Q: The target is an acylphosphatase from Pseudomonadota, and the binder is an antibody Fv.

Target sequence: MRRAVHVVITGRVQGVGFRAFVEREAEALRLEGWVRNRRDGTVEAVFAGDEGEIQHILMELNAGPPAAAVTDVRTGPYEGPIPPGFSSLPTA

Starting antibody: VH: QVQLVQSGAEVKKPGASVKVSCKAFGYTFTGYFMHWVRQAPGQGLEWVGWINAKNGNSKYAQKFQGRVTMTRDTSISTAYMELSRLRSDDTAVYYCARLNRPRRRRRLDVWGQGTMVTVSS VL: DIQMTQSPSSVSASVGDRVTIACRASQDISNKLNWYQQRPGKAPQLLIYAADKLQSGVPSRFSGSGSGTDFTLTINSLQPEDFATYYCQQSYSFPYTFGGGTKLEIK

This is the structural model for those sequences.
């Protein structure tokens, strides 16, 4: 079943290769959407695709890349645009 | 070579708690999620939840939410599952199992030997 | 939750026989289906993952097939060590769920 989710990742998550990690995992799971750093120190992402794969990328985000220290992964609904593919966006 | 070794059998009374340990050998403990699965005598397998060995975060099956706590000690490569307010229908063998990294081929590839927990009056 | 239904619940067979075990998911799980063998008194062991991929060290007489909702485990030329209980398990979504098991007994 296809859906979209908005995600905010909290912890020591910037400057640790997090966005590259998210891109690799989303591509491996055939998820569309985007990832970006936020100026408040969080990482923000949107994933669209198969429900089972979304559940598993949320598990992978909980781990993060080796240098990360993830404390929280918060999800919510997303109703905005979802361009094809998966990309990193500029810090906002 | 990769091996999970669990703590020994436990006998408990209803209302008590039990804490089962699972020590990992032969791989980088913090690089994998640890899952817990139980099996009542003569019955099938039931997933309890997972713990992230790196940071200690967990997700539990709804049925166990509020009664199960999963923890770990990375200094000794050991995961724990604690189940509280035990009932007779919690009598089961409890297994830890490593999730092979979930790149579309996710599977529980290594299992501990199991820990029998018996709940009786 | 995704329900996994195995059939038959038990089967009697002889060494050398070919056995098939069916597993049906209550919804499409793509190829996210694993098979485990459990010998009496032992922990489950992974046999097949992603519906049709053989785990390292598992004899080639084991094979898996299917996708979507219907899956099959086949054991060609049964050996004495194959008498055990077999479980399918979906790895599509949480909670992970298992079939009720198929006990393979010596005839």
């Amino acid at each position: 079943m296809r859906r979209a989710v908005h995600v905010v990742i909290t912890g020591r998550v910037q400057g640790v290769g997090f966005r590259a990690f998210v891109e690799r995992e989303a591509e491996a799971l055939r998820l569309e959407g985007w990832v970006r750093n936020r100026r408040d120190g969080t990482v923000e992402a949107v994933f669209a695709g198969d429900e089972g794969e979304i559940q598993h990328i949320l598990m992978e985000l909980n781990a993060g890349p080796p240098a990360a220290a993830v404390t929280d992964v918060r999800t919510g609904p997303y109703e905005g645009p979802i361009p094809p593919g998966f990309s990193s966006l500029p810090t906002a | 070579q990769v091996q999970l070794v669990q703590s020994g059998a436990e006998v408990k009374k209803p209302g008590a708690s039990v804490k089962v340990s699972c020590k990992a050998f032969g791989y980088t403990f913090t690089g994998y999620f640890m899952h817990w699965v139980r099996q009542a005598p003569g019955q099938g397998l039931e997933w309890v939840g997972w713990i992230n060995a790196k940071n200690g975060n967990s997700k539990y099956a709804q049925k166990f939410q509020g009664r199960v706590t999963m923890t770990r000690d990375t200094s000794i490569s050991t995961a724990y599952m604690e189940l509280s307010r035990l009932r007779s229908d919690d009598t089961a063998v409890y297994y830890c199992a490593r999730l092979n990294r979930p790149r579309r081929r996710r599977r529980l590839d290594v299992w501990g030997q199991g820990t029998m927990v018996t709940v009786s009056s | 939750d995704i329900q996994m239904t195995q059939s038959p619940s038990s089967v009697s067979a002889s060494v050398g026989d070919r056995v098939t075990i069916a597993c049906r998911a209550s919804q499409d799980i793509s190829n996210k289906l694993n098979w485990y063998q459990q010998r009496p008194g032992k922990a489950p062991q992974l046999l097949i993952y992603a519906a049709d991929k053989l785990q390292s060290g598992v004899p080639s007489r084991f094979s898996g097939s299917g996708s979507g909702t219907d899956f099959t485990l086949t054991i060609n030329s049964l050996q004495p060590e194959d008498f055990a209980t077999y479980y399918c398990q979906q790895s599509y979504s949480f909670p992970y769920t298992f079939g009720g098991g198929t006990k393979l007994e010596i005839k």

Where do they meet?

A: The site is a largely helical surface bordered by strands and loops, with acidic side chains around the target's His56, Met59 and Asn62. Numbering runs sequentially along each chain. All structures here are computational predictions, and outcomes are calculated from their interfaces rather than measured.

Q: What happens with valine in place of Trp50, valine in place of Arg104 and serine in place of Arg106, all heavy-chain changes?

A: The candidate is predicted to bind far more weakly. Originally, Trp50 rests against target Met59 and Asn62, Arg104 hydrogen-bonds to the backbone of target Ala28, and Arg106 forms a salt bridge with target Glu53. The smaller replacements may lose this support, but their placement is uncertain.

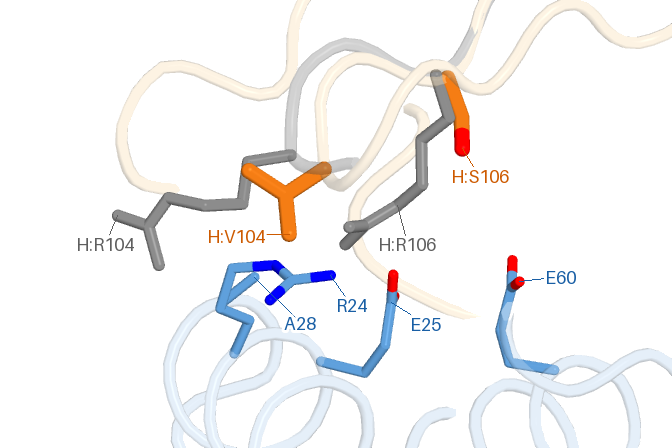
Heavy-chain valine and serine in place of Arg104 and Arg106, with target Glu25, Ala28 and Glu60; old side chains are gray, new ones orange and target residues blue. Each close-up shows one of several predicted models, with close polar atoms joined by dashes; the discussion ignores those that don't recur across predictions.

Q: And alanine in place of heavy-chain Arg101, with glutamine in place of light-chain Tyr96?

A: These are predicted to weaken binding. Alanine loses the salt bridge to target Glu60. Tyrosine's packing and hydrogen bond with target His56 give way to a glancing contact with Met59, and the antibody shifts. Either loss could matter.

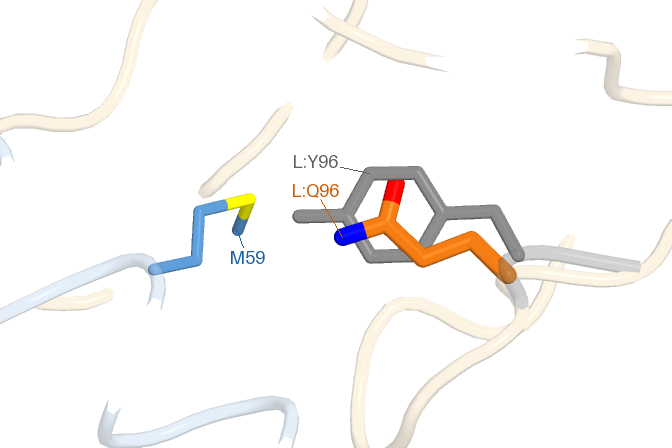
Glutamine in place of light-chain Tyr96, with target Met59.

Q: What about histidine in place of heavy-chain Trp50 and glutamate in place of heavy-chain Asn52?

A: The pair is predicted to destabilize the complex greatly. Both original residues hold target Asn62, the tryptophan by packing and the asparagine by hydrogen bonds. No reliable arrangement emerges, though a smaller ring and an added charge plausibly suit that neutral spot poorly.

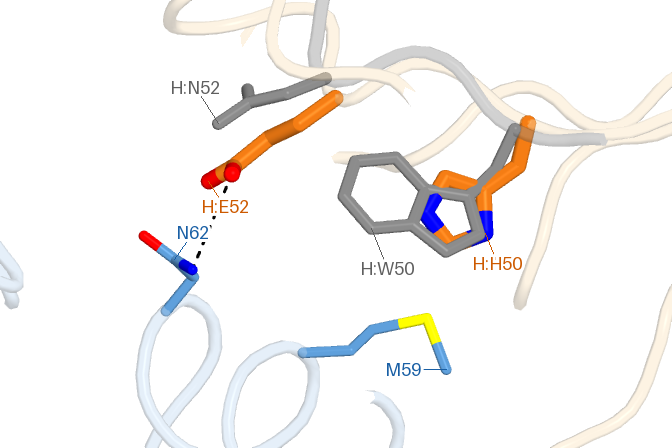
Heavy-chain histidine and glutamate in place of Trp50 and Asn52, with target Met59 and Asn62.

Q: How do heavy-chain leucine in place of Asn55, lysine in place of Pro102 and tyrosine in place of Arg106 fare?

A: This candidate is predicted to bind more weakly. Leucine touches target Val70 and Thr71 but cannot make asparagine's hydrogen bonds. Tyrosine trades the salt bridge with target Glu53 for a hydrogen bond to Glu60, while position 102 makes no lasting contact either way. The antibody moves, and heavy-chain Asn52 loses its bonds to target Asn62.

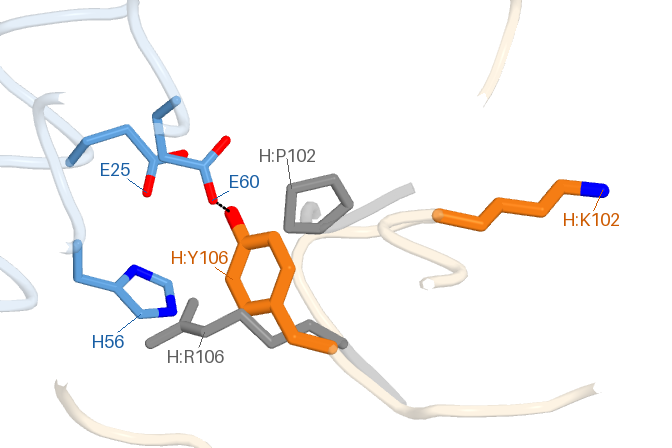
Heavy-chain lysine and tyrosine in place of Pro102 and Arg106, with target Glu25, His56 and Glu60.

Q: And heavy-chain glutamate in place of Phe33, phenylalanine in place of Arg104 and histidine in place of Arg106?

A: Binding is predicted to weaken sharply. Position 33 loses target Ala63, and position 106 loses its salt bridge. The new phenylalanine lies against target Glu25, Ala28, Leu29 and Glu60, evidently without compensating. Putting glutamate against the target's nonpolar Met59 may be part of the cost.

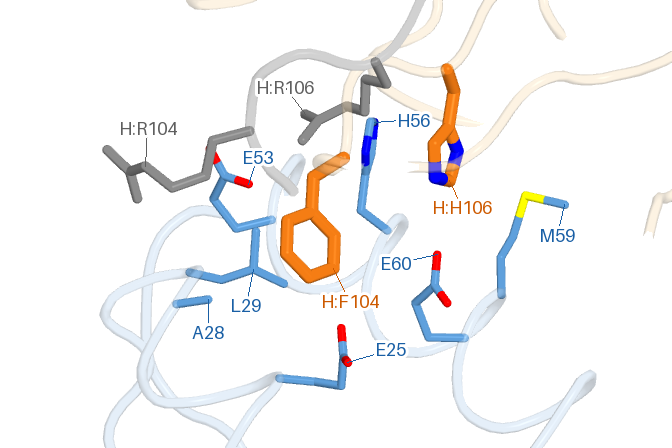
Heavy-chain phenylalanine and histidine in place of Arg104 and Arg106, with target Ala28, Glu53 and His56.

Q: What of tryptophan in place of heavy-chain Arg104 and methionine in place of light-chain Ser93?

A: Predicted binding is about the same, so the start remains the running best. Tryptophan still touches target Ala28 without the backbone hydrogen bond. Methionine reaches target Glu51 and Gly52, whereas serine only grazes Gln55 and His56. The changes may be neutral or may cancel.

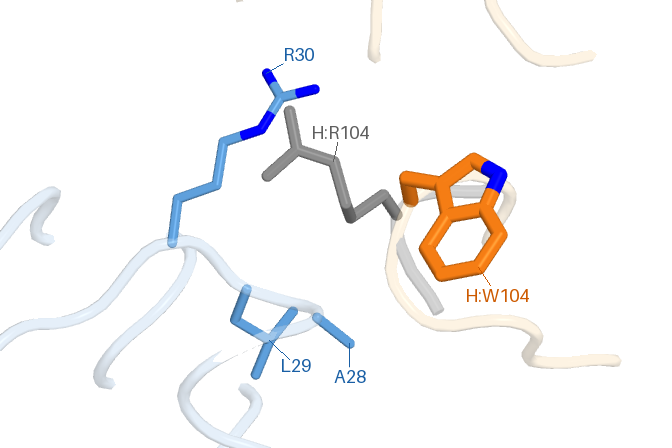
Tryptophan in place of heavy-chain Arg104, with target Ala28, Leu29 and Arg30.

Q: What follows from light-chain arginine in place of Tyr92 and proline in place of Phe94?

A: They are predicted to destabilize the complex severely. Tyrosine's hydrogen bond to target Asp50 disappears, and in the shifted complex the new arginine pairs with target Glu53 while heavy-chain Arg106 lets go of it. Proline, which has no backbone NH, loses the hydrogen bond to target Gln55 and the ring's contacts with His56 and Met59.

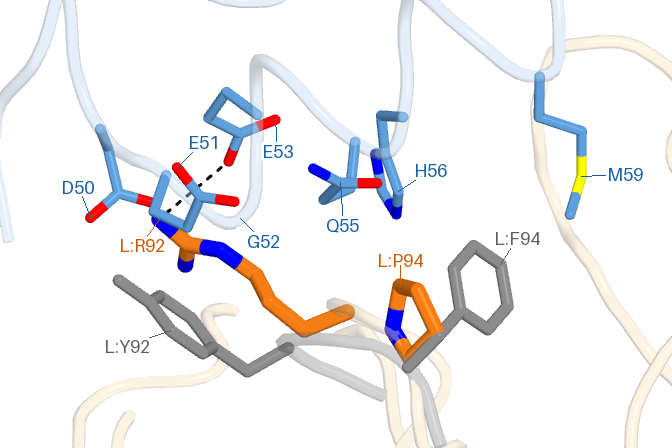
Light-chain arginine and proline in place of Tyr92 and Phe94, with target Asp50, Glu53, Gln55 and Met59.

Q: And heavy-chain tryptophan in place of Phe33, serine in place of Arg104 and lysine in place of Arg106?

A: The antibody is predicted to bind much more weakly. Phe33 fits against target Met59 and Ala63, where a larger ring might crowd, and the arginines reach target Ala28 and Glu53. Without a dependable structure, the cause stays open.

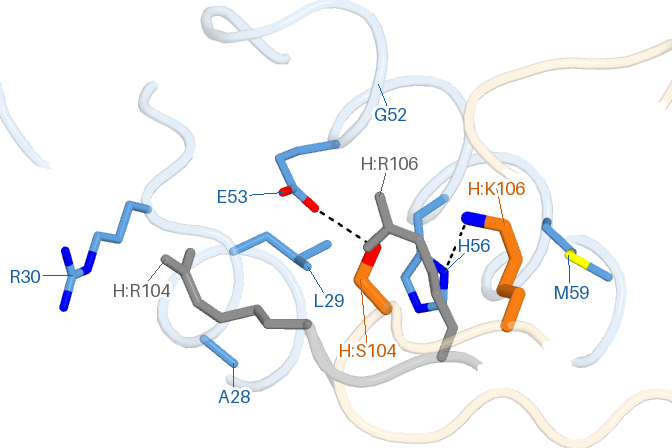
Heavy-chain serine and lysine in place of Arg104 and Arg106, with target Ala28, Glu53 and His56.

Q: How about arginine in place of heavy-chain Asn55 and glutamate in place of light-chain Tyr92?

A: These are predicted to weaken binding greatly. Asn55 hydrogen-bonds to target Asn62 and Val70, and Tyr92 to target Asp50. The new contacts are unresolved, but arginine may be too long, and Asp50 could repel glutamate.

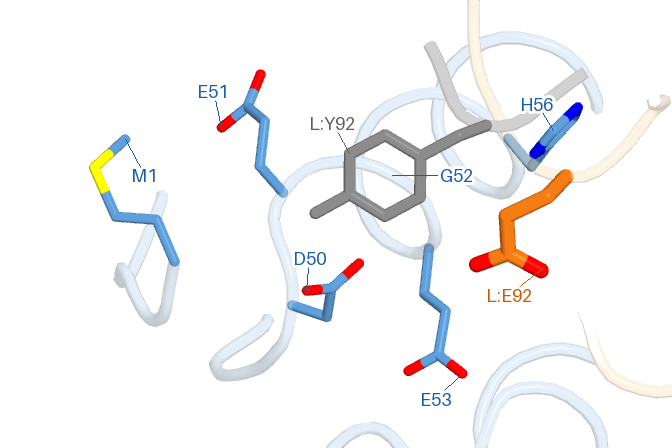
Glutamate in place of light-chain Tyr92, with target Asp50, Glu51 and Glu53.

Q: What about asparagine in place of heavy-chain Trp50, alanine in place of heavy-chain Arg104 and glutamine in place of light-chain Phe94?

A: Together they are predicted to destabilize the complex substantially. They remove aromatic rings from target Met59 and a long side chain from target Ala28 and Leu29. Lost nonpolar cover is a plausible cause, although the candidate cannot be placed reliably.

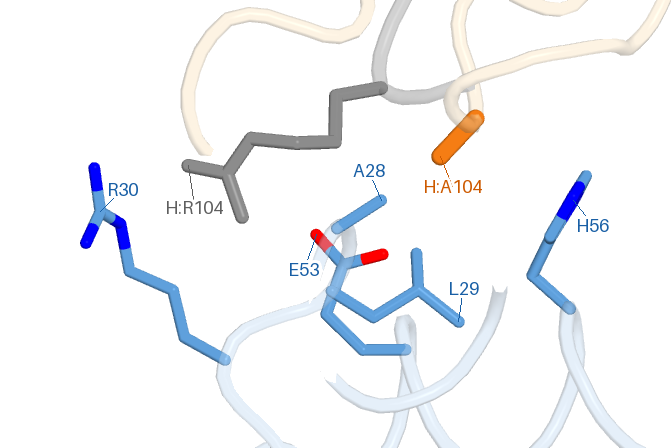
Alanine in place of heavy-chain Arg104, with target Ala28, Leu29 and Arg30.

Q: And leucine in place of both heavy-chain Asn57 and heavy-chain Arg106?

A: This candidate is predicted to bind more tightly and becomes the running best. Leu57 keeps contact with target Asn62 and adds Thr71. Leu106 stays against target His56 but gives up the hydrogen bond and the Glu53 salt bridge. Heavy-chain Arg104 now meets His56, while light-chain Tyr96 leaves it. Better nonpolar packing may outweigh the lost polar bonds, though neither leucine can be credited alone.

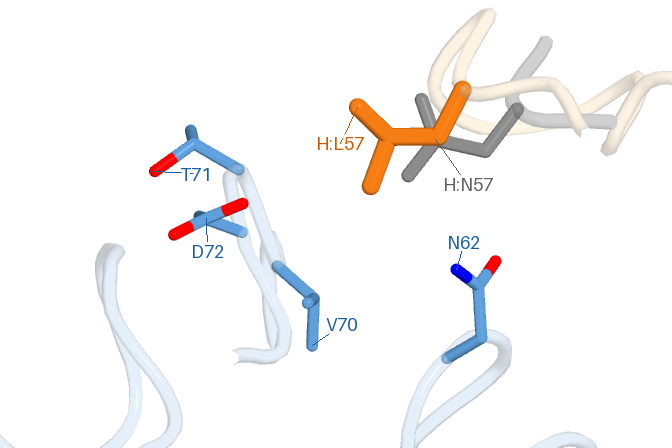
Leucine in place of heavy-chain Asn57, with target Asn62, Val70 and Thr71.

Q: From there, what do heavy-chain asparagine in place of Lys54 and glutamate in place of Leu57 do?

A: They are predicted to weaken binding drastically. Lysine donates hydrogen bonds to the target backbone at Pro65, Pro66 and Ala68, which asparagine may not reach. Glutamate puts a charge where leucine packs. Both explanations are tentative, since the new geometry is uncertain.

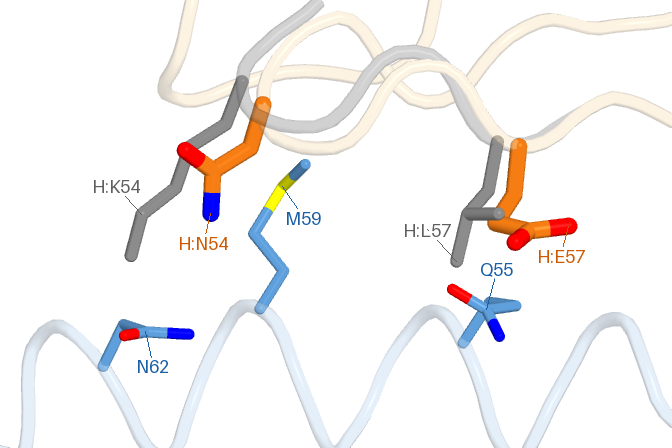
Heavy-chain asparagine and glutamate in place of Lys54 and Leu57, with target Gln55, Met59 and Asn62.

Q: And heavy-chain serine in place of Asn55 with valine in place of Arg104?

A: The candidate is predicted to bind far more weakly. Serine only brushes target Asn62 and Val70, apparently too short for asparagine's bonds to their backbone. Valine keeps target Leu29 and His56 but loses Ala28.

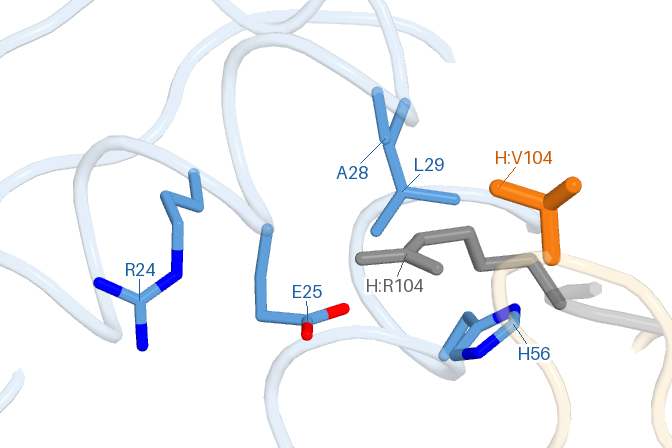
Valine in place of heavy-chain Arg104, with target Ala28, Leu29 and His56.

Q: What if heavy-chain serine in place of Asn55 comes with isoleucine in place of Leu57 and tyrosine in place of Leu99?

A: That combination is predicted to destabilize the complex greatly. It alters residues that meet target Asn62, Val70, Thr71 and Met59. Serine may again fall short and tyrosine may crowd Met59, but no trustworthy arrangement confirms this.

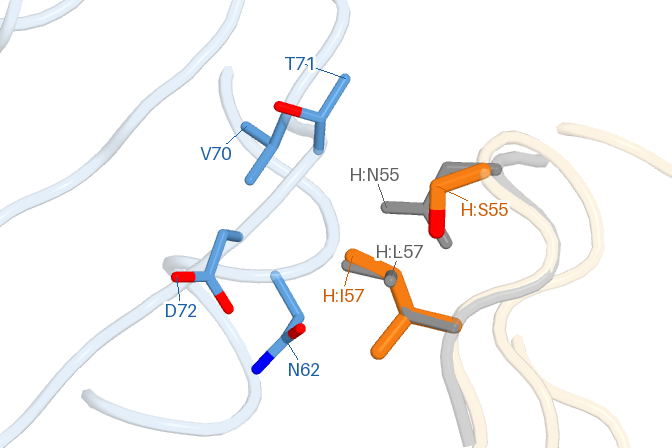
Heavy-chain serine and isoleucine in place of Asn55 and Leu57, with target Asn62, Val70 and Thr71.

Q: How about threonine in place of heavy-chain Ser58, arginine in place of heavy-chain Pro102 and aspartate in place of light-chain Ser93?

A: These are predicted to strengthen binding, and all are carried into the running best. The contacts do not explain why. Neither heavy-chain position touches the target consistently, before or after. Aspartate keeps serine's contact with target Gln55 and even sits near the like-charged Glu51.

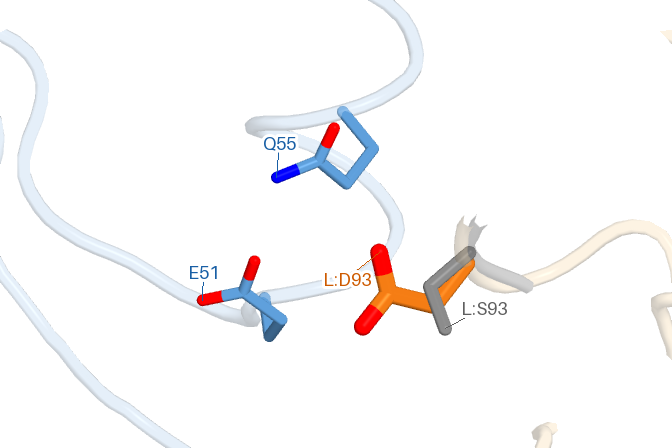
Aspartate in place of light-chain Ser93, with target Glu51 and Gln55.

Q: And heavy-chain histidine in place of Phe33 with tyrosine in place of Leu106?

A: Binding is predicted to weaken steeply. Histidine retains target Met59 but loses Asn62 and Ala63. Tyrosine adds contact with target Met59 and a hydrogen bond to Glu60, while light-chain Lys32 loses its salt bridge to target Glu53. The new contacts apparently do not repay those lost.

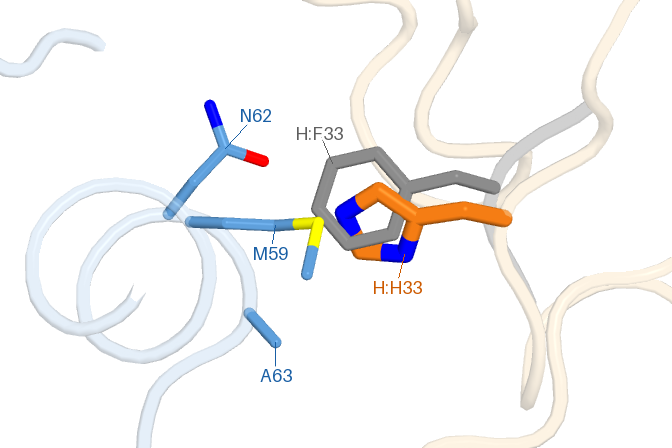
Histidine in place of heavy-chain Phe33, with target Met59, Asn62 and Ala63.

Q: Which design is best overall?

A: It carries heavy-chain Leu57, Thr58, Arg102 and Leu106 with light-chain Asp93, and is predicted to bind far more tightly than the start.

Final sequence: VH: QVQLVQSGAEVKKPGASVKVSCKAFGYTFTGYFMHWVRQAPGQGLEWVGWINAKNGLTKYAQKFQGRVTMTRDTSISTAYMELSRLRSDDTAVYYCARLNRRRRRLRLDVWGQGTMVTVSS VL: DIQMTQSPSSVSASVGDRVTIACRASQDISNKLNWYQQRPGKAPQLLIYAADKLQSGVPSRFSGSGSGTDFTLTINSLQPEDFATYYCQQSYDFPYTFGGGTKLEIK

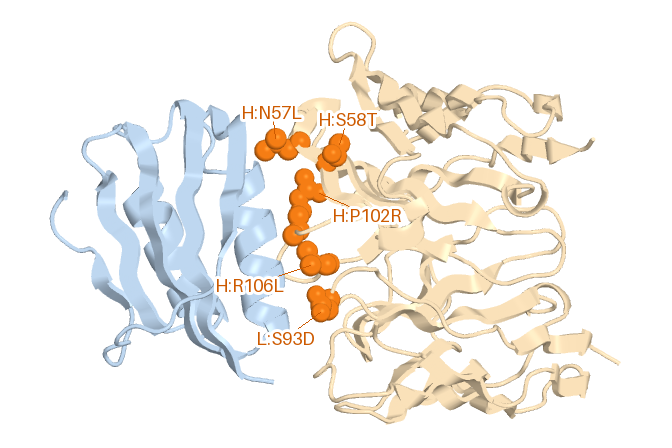
The final complex, with the target pale blue, the antibody pale orange and changed side chains as orange spheres.

Q: What does this target want from a binder?

A: The predictions favor aromatic and nonpolar cover around target Met59 and Asn62, from heavy-chain Phe33, Trp50 and Leu99 and light-chain Phe94. They also favor hydrogen bonds from heavy-chain Asn52, Lys54 and Asn55 to the target backbone between Asn62 and Val70. Leucines at heavy-chain 57 and 106, taken together, suit target Thr71 and His56.

Around that core, heavy-chain Arg101 and Arg104 pair with target Glu60 and Glu25, while light-chain Lys32 and Tyr92 engage target Glu53 and Asp50. Charge matching alone is a poor guide, since the best design gives up one starting salt bridge and adds an aspartate near a glutamate.

The predictions argue against making the core aromatics smaller or more polar, and against replacing the side chains that bond to the Asn62 to Val70 backbone. Because every candidate combines changes, these lessons are firmer for groups of residues than for any single position.